The target was a flavodoxin-like domain-containing protein, possibly a single domain of it. Its site combined two helical stretches, one acidic and one bearing lysines, with nearby loops and the N-terminal segment.

Target sequence: MRVPETLPSEVLKKMGAPDKNPEHKVATPADLEAADGIIFGIPTRFGMAAAQVKALIDSTGGIWMKGKLVGKPAAMFVSTGTQGGGQETTALTFVTQLVHHGMVFVPIGYACPKLFDMSEPHGGSPYGAGTLAGPDGKRQPSKLELEVAEFQGKHFTGIASKLAA

Starting antibody Fv: VH: EVQLQQSGAELVRPGASVKLSCTASGFTSDLNYSHWVKQRPEQGLEWIGRILPVFGTTRYAPKFQDKATITADTSSNTAYLQLSSLTSEDTAVYYCTRNYVIKPHYLPYWGQGTTLTVSS VL: DIQMTQTTSSLSASLGDRVTISCRASQDISDHLNWYQQKPDGTVKLLIYYANRLQSGVPSRFSGSGSGTDYSLTISNLEQEDIATYFCQQGFSKPFTFGGGTKLEIK

The two are predicted to dock like this:
Amino acid sequence: MRVPETLPSEVLKKMGAPDKNPEHKVATPADLEAADGIIFGIPTRFGMAAAQVKALIDSTGGIWMKGKLVGKPAAMFVSTGTQGGGQETTALTFVTQLVHHGMVFVPIGYACPKLFDMSEPHGGSPYGAGTLAGPDGKRQPSKLELEVAEFQGKHFTGIASKLAA
Amino acid sequence: EVQLQQSGAELVRPGASVKLSCTASGFTSDLNYSHWVKQRPEQGLEWIGRILPVFGTTRYAPKFQDKATITADTSSNTAYLQLSSLTSEDTAVYYCTRNYVIKPHYLPYWGQGTTLTVSS
Amino acid sequence: DIQMTQTTSSLSASLGDRVTISCRASQDISDHLNWYQQKPDGTVKLLIYYANRLQSGVPSRFSGSGSGTDYSLTISNLEQEDIATYFCQQGFSKPFTFGGGTKLEIK
């Protein structure tokens, strides 16, 4: 699920999530500036954001100097191989990037009751939705994981639309 | 298939108010914006503002902040544009247009337009 | 506000011609440029989004190009149904703004 304003399509594909908006080009700093709000899709490497996500952030020096993201809402969706593979640590370490741009982090907390579900392994945390891709990267998002992502998208859109008013 | 049906032409006097409507069908998500656009021959097309009906949140172009009020009724999938203190400058065709929240930079769905004439 | 300029307000061409309509933004809009067709009856439809992407159901004789501040719409093999006014629009920042339009006539 994607919310207003682009995420890199390559990042979404690596998380194993369906790309519902294939007409978007590779994201640029200008795309972040144009957006009313941004949900970052974050694949992990060693409990942190993968290099390609960080590379996008590294390219934002110019819009940082101009304060173009200050006050803009942001959220994150995280993919790990396993349950203990960094769902929260990746989010926690990435939020520093949002803070340095002066963005407004929008978590889901426990507003989505599906996070309490213990009937099966699932991604997600109070920081945001997530998926477990499996150790070989072949596990597809579960129905529960997709429901949490849909909740996050709607929740985020509500907050973002109020801030843009 | 997405369809937008606008209310019929209006003839009103200066100083009055008018409320135009646009009923939508065929959207697969309630996360869609409803926009209004004004067209005068000499002035071209002007974006008035938008509403996100599911949350009731609005955004206006500064020029229309004190002229226009955009509302919606989610139960009927209808958006409204209210124009106050009408003058001859408000004589125009008004379009409703909608886009999905996740495709926010372009406007793929348009109503047929409603002609408003403000005349003594 | 970002000003959008279409310097040609009216254009005449013959059936089968290649026509190019220009649009300039007052600042870099990073391909957030869309093209719309308004038929004489008032019907508006999206032709091109993100500078060069063809909307579903639009004939392939329509194409878009450009970057930064300068963009173009090209209609190849002009047909009678292409009689319309063409507007560019930036979707980079609010308020959305439109060019003044280019009216296309067939001689």

Nothing was measured: every structure and outcome here came from computational prediction. Antibody residues carry H: or L: for the heavy or light chain and are numbered sequentially along each, while target residues have no prefix. Each design was compared with the parent, the best design up to that point.

At the start, H:Arg50, H:Arg59 and L:Lys94 all formed salt bridges with Asp36. H:Asp30 paired with Lys154, and H:Leu31, H:Phe55, H:Thr57 and H:Val101 lay along the same helix. H:His105, L:His32 and L:Phe92 gathered around Ala34.

The first design carried H:p.Ile102Asn in CDR-H3, and its predicted effect was to improve binding. Isoleucine had rested against Arg2 and Val3. Asparagine instead hydrogen-bonded to the backbone of Glu5 and packed against Glu5, Leu7 and Pro8, while L:Arg53 gained a contact with Lys25. An amide can satisfy exposed backbone groups as a hydrocarbon cannot, which may explain the gain. This design became the parent.

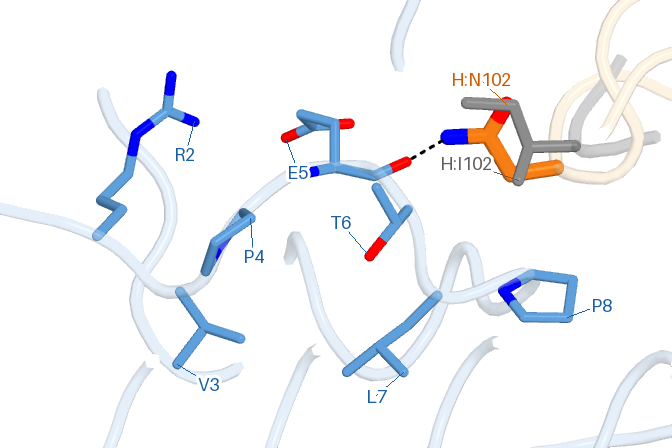
H:p.Ile102Asn beside target residues Arg2 to Pro8, with the old side chain gray, the new one orange and the target blue. Dashes in these pictures mark polar contacts in a single prediction; only those that persist from model to model count as bonds in the text.

Under H:p.Tyr106Glu together with L:p.His32Tyr, interaction with the target was predicted to be favoured. H:106, in CDR-H3, made no steady contact as either residue. In CDR-L1, histidine had simply packed against Asp31 and Ala34, whereas the longer tyrosine kept Ala34 and hydrogen-bonded to Asp31. L:Tyr50 also gained a hydrogen bond to Lys25, and L:Arg53 lost its contact there. The new bonds offered a plausible explanation, but neither edit was tested alone. Both were carried forward.

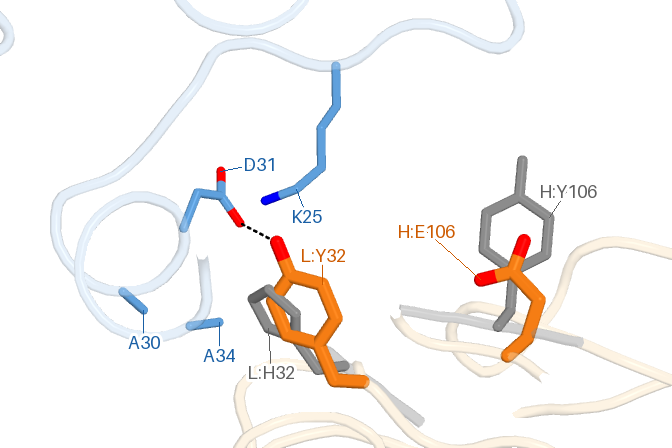
L:p.His32Tyr and H:p.Tyr106Glu, shown with Lys25, Ala30, Asp31 and Ala34.

H:p.Ser34Val, in CDR-H1, probably made no difference to binding, according to the prediction. Neither serine nor valine touched the target steadily, so trading a hydroxyl for a greasier branch had little to act on. The parent was kept.

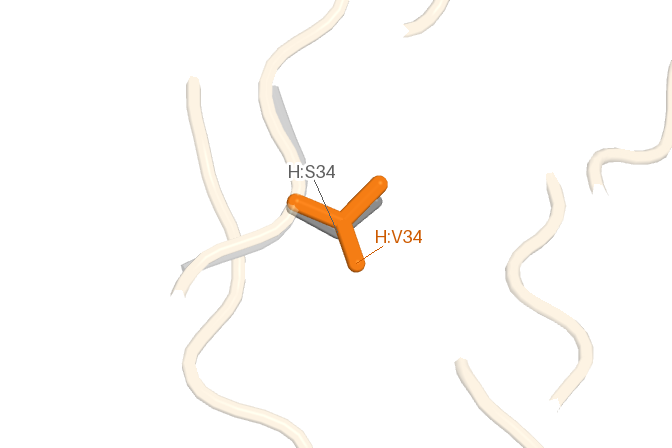
H:p.Ser34Val, with no target residue near enough to be drawn.

When H:p.Asp30Gly and H:p.Arg50Asn were made together, predicted binding was far poorer. The parent's CDR-H1 aspartate had paired with Lys154, and its CDR-H2 arginine with Asp36. Glycine and asparagine carry no charge to sustain either bridge, and the variant could not be placed reliably on the target. Either loss, or both, could have been responsible.

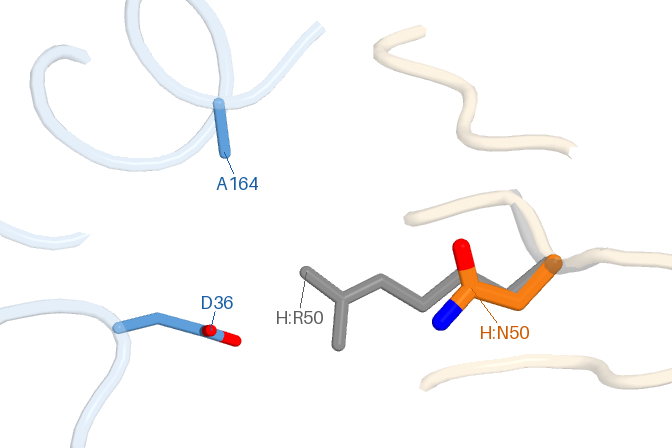
H:p.Arg50Asn laid onto the parent's pose, near Asp36 and Ala164.

It seemed that H:p.Thr57Asp, in CDR-H2, left predicted affinity much lower. Threonine had hydrogen-bonded to Ser161 and packed against Ser161 and Lys162, but no dependable pose emerged with aspartate. A nearby lysine might seem to invite an acid. However, aspartate lacks threonine's methyl group and hydrogen-bond donor, and is costly to strip of water, so this spot probably suited a neutral residue.

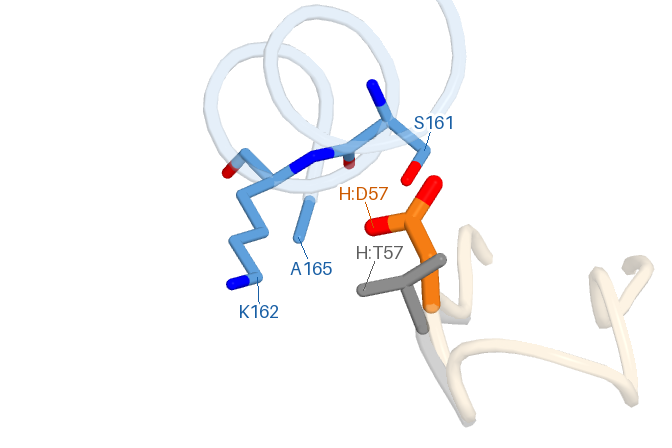
H:p.Thr57Asp laid onto the parent's pose, beside Ser161, Lys162 and Ala165.

For the binder carrying H:p.Asn102Asp and L:p.Tyr32His, predicted association was strongly disfavoured relative to the parent. In that parent H:Asn102 only grazed Glu5, Thr6 and Glu10, while L:Tyr32 bonded to Asp31 and packed against Ala34. The variant's placement was uncertain. Aspartate may have been repelled by the two glutamates, and returning to histidine gave up the tyrosine hydroxyl, but the two effects could not be separated.

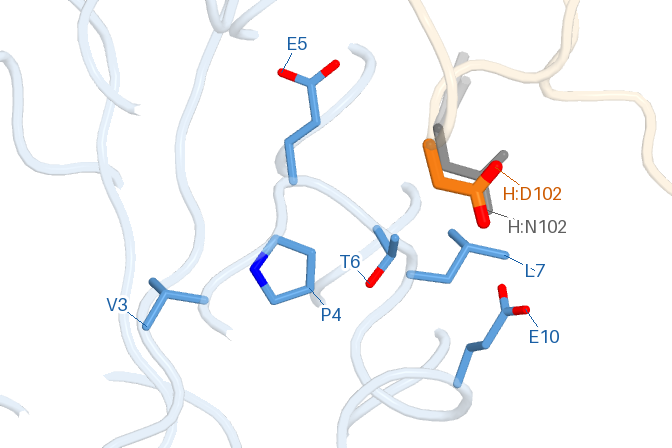
H:p.Asn102Asp with target residues Val3 to Leu7 and Glu10.

The modelled effect of H:p.Arg50Val with H:p.Phe55Gly, both in CDR-H2, was to reduce binding sharply. Arginine had bridged to Asp36, and the phenylalanine ring had lain over Lys154 and Gly158. A helical glycine leaves an open patch that a flat ring can cover. The edits removed both the charge and that cover, and no trustworthy pose remained.

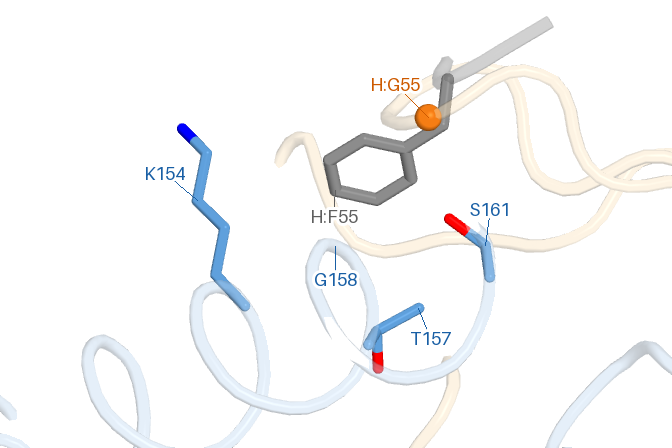
H:p.Phe55Gly beside Lys154, Thr157, Gly158 and Ser161.

Under H:p.Leu52Ile, also in CDR-H2, the computed interaction was disfavoured. Both residues only brushed Thr157 and Ser161, yet the pose shifted: H:Phe55 gained contact with Thr157, and H:Arg50 lost its salt bridge to Asp36. Isoleucine branches closer to the backbone, which may have nudged the loop. Even a conservative edit could thus disturb a neighbour's contact.

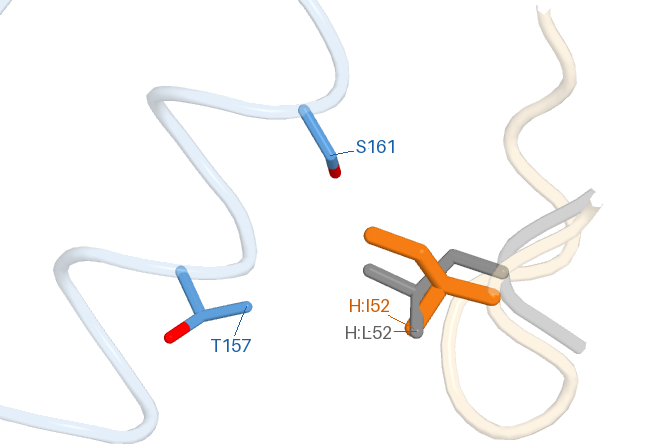
H:p.Leu52Ile next to Thr157 and Ser161.

H:p.Tyr100Thr, in CDR-H3, probably left binding unchanged in the model. Neither residue held a steady target contact, so the ring appeared dispensable. With nothing gained, the parent stayed.

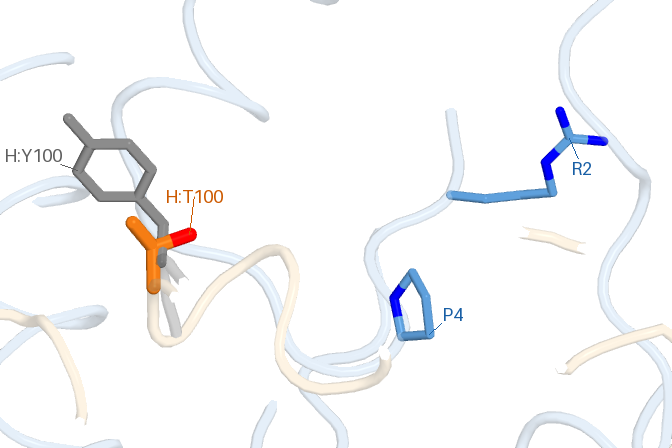
H:p.Tyr100Thr, shown with Arg2 and Pro4.

With H:p.Pro104Ala in CDR-H3 and L:p.Ile29Val in CDR-L1, predicted binding was better. Neither position contacted the target steadily before or after, so contacts did not explain the result. Replacing proline frees the backbone and valine trims a methyl-sized piece from isoleucine, either of which might have let a loop settle differently. The pair entered the parent together.

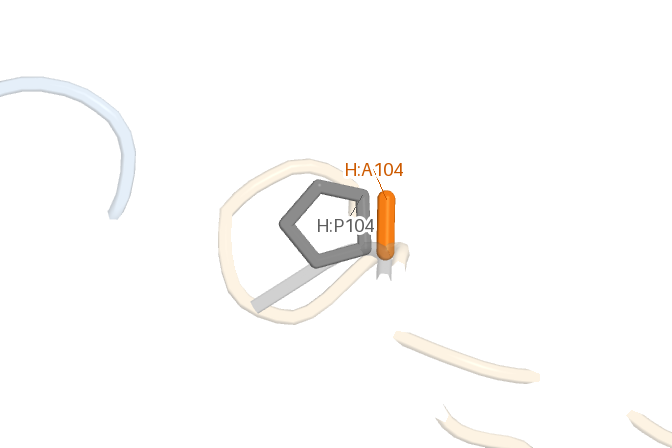
H:p.Pro104Ala, with no target residue close enough to appear.

H:p.Asn102Met appeared to leave computed affinity far lower. Asparagine now packed against Thr6, whereas methionine yielded no credible pose. Like the original isoleucine, methionine is hydrophobic and lacks an amide, which suggested that the N-terminal segment preferred a compact, neutral, polar partner.

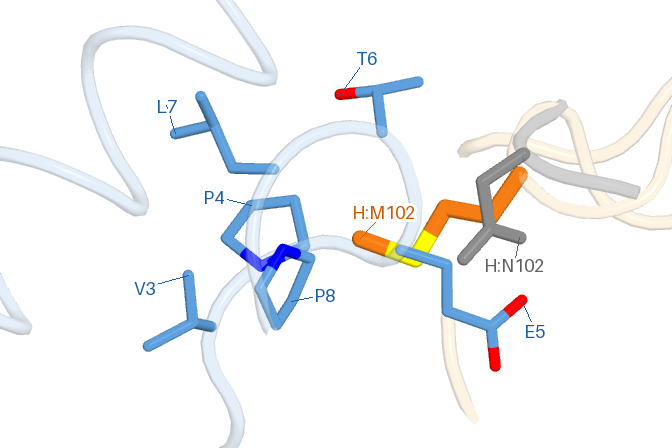
H:p.Asn102Met laid onto the parent's pose, alongside Val3 to Pro8.

For the binder carrying H:p.Arg50Tyr, modelled association was disfavoured relative to the parent. The salt bridge to Asp36 gave way to glancing contacts with Asp36 and Ala164. Tyrosine offered bulk and a hydroxyl but no positive charge. This isolated edit suggested that the bridge mattered even with two other basic residues available to Asp36, consistent with the earlier pairs containing asparagine or valine here.

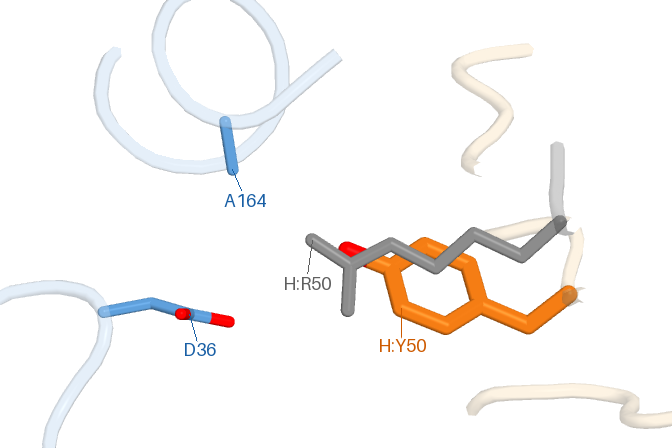
H:p.Arg50Tyr near Asp36 and Ala164.

The predicted effect of H:p.Phe55Leu with H:p.Tyr100Trp was a steep reduction in binding. H:Phe55 had covered Lys154 and Gly158, H:Tyr100 had made no steady contact, and the variant found no convincing pose. Leucine may have covered the helix less well than a flat ring. Alternatively, tryptophan may have crowded CDR-H3, since tolerating the smaller threonine said little about a larger residue.

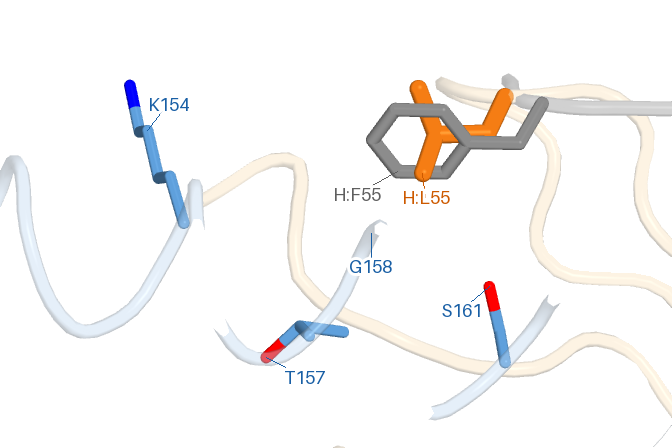
H:p.Phe55Leu against Lys154, Thr157, Gly158 and Ser161.

Under H:p.Val101Lys, in CDR-H3, interaction was predicted to be heavily disfavoured. Valine had packed against Thr157, and with lysine the complex could not be modelled with confidence. A long, charged chain was probably a poor fit for a small nonpolar contact on a helix already bearing lysines.

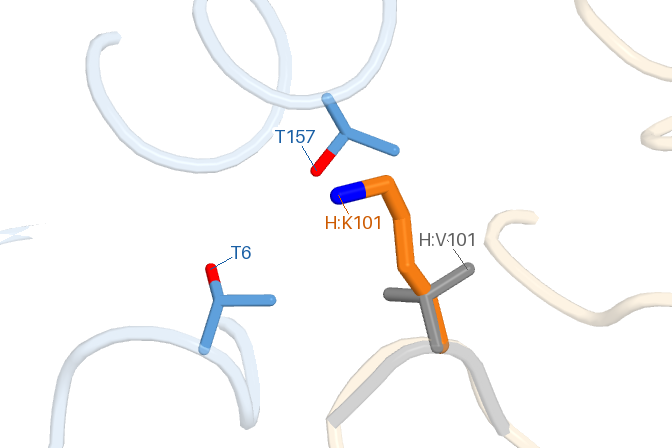
H:p.Val101Lys laid onto the parent's pose, with Thr6 and Thr157.

H:p.Asp30Lys probably impaired binding severely, judging by the prediction. Aspartate had formed a salt bridge with Lys154; the edit would have set two positive charges face to face, and no reliable pose was found. Together with the earlier pair containing glycine here, this pointed to a need for negative charge.

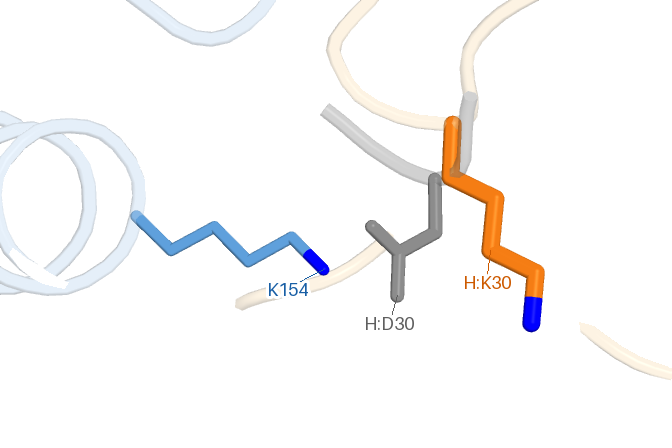
H:p.Asp30Lys beside Lys154.

When H:p.Phe55Leu was combined with H:p.Arg59Tyr, both in CDR-H2, expected binding was much poorer. The edits removed the ring over Lys154 and Gly158 and one of the charges facing Asp36, leaving the pose unresolved. Every design that replaced H:Phe55 fared badly, but each carried a second edit, so the ring's importance remained an inference.

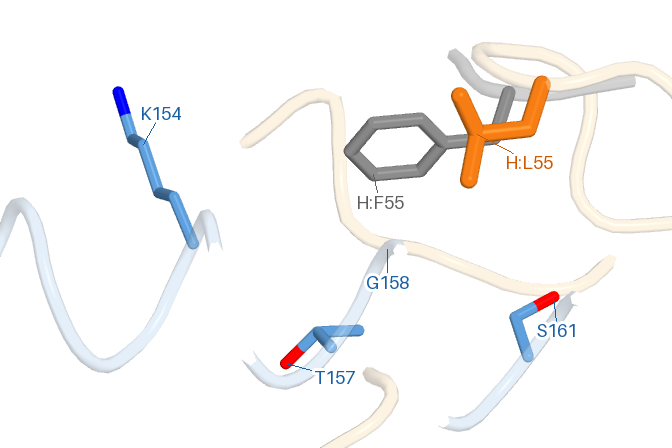
H:p.Phe55Leu, shown with Lys154, Thr157, Gly158 and Ser161.

The best design overall was the tenth, which carried H:p.Ile102Asn, H:p.Pro104Ala, H:p.Tyr106Glu, L:p.Ile29Val and L:p.His32Tyr. It was predicted to bind far better than the starting antibody, although its interface was modelled with only moderate confidence.

Final sequence: VH: EVQLQQSGAELVRPGASVKLSCTASGFTSDLNYSHWVKQRPEQGLEWIGRILPVFGTTRYAPKFQDKATITADTSSNTAYLQLSSLTSEDTAVYYCTRNYVNKAHELPYWGQGTTLTVSS VL: DIQMTQTTSSLSASLGDRVTISCRASQDVSDYLNWYQQKPDGTVKLLIYYANRLQSGVPSRFSGSGSGTDYSLTISNLEQEDIATYFCQQGFSKPFTFGGGTKLEIK

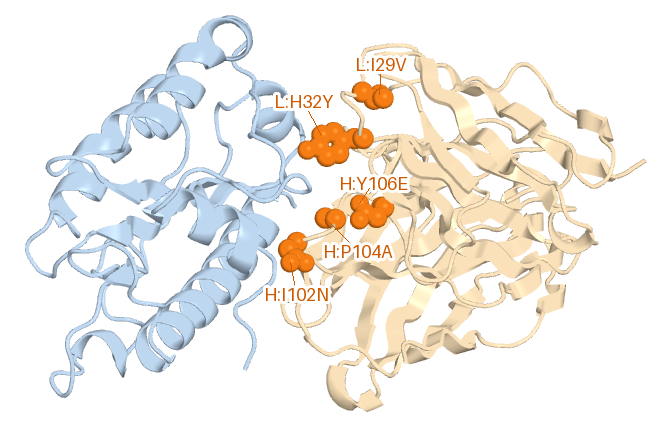
The final complex, with the target pale blue, the binder pale orange and side chains that differ from the start as orange spheres.

The predictions favoured a binder that matched charges on both sides of the site: an acid at H:30 for Lys154, and basic residues at H:50, H:59 and L:94 for Asp36. Single edits supported H:Asp30 and H:Arg50 most directly. Along the lysine-bearing helix, they favoured a small hydrophobic residue at H:101 for Thr157, a neutral hydroxyl at H:57 for Ser161, leucine at H:52 and probably an aromatic ring at H:55 over Gly158.

At the N-terminal segment, the predictions preferred a small neutral amide at H:102, though its exact contacts varied. The best design also placed L:Tyr32 and L:Tyr50 in hydrogen bonds with Asp31 and Lys25, and packed H:His105 and L:Phe92 against Ala34, although none of these was tested alone. The changes to avoid were removing or reversing the charges at H:30 and H:50, introducing aspartate at H:57 or lysine at H:101, placing a hydrophobic side chain at H:102, and moving the branch point at H:52.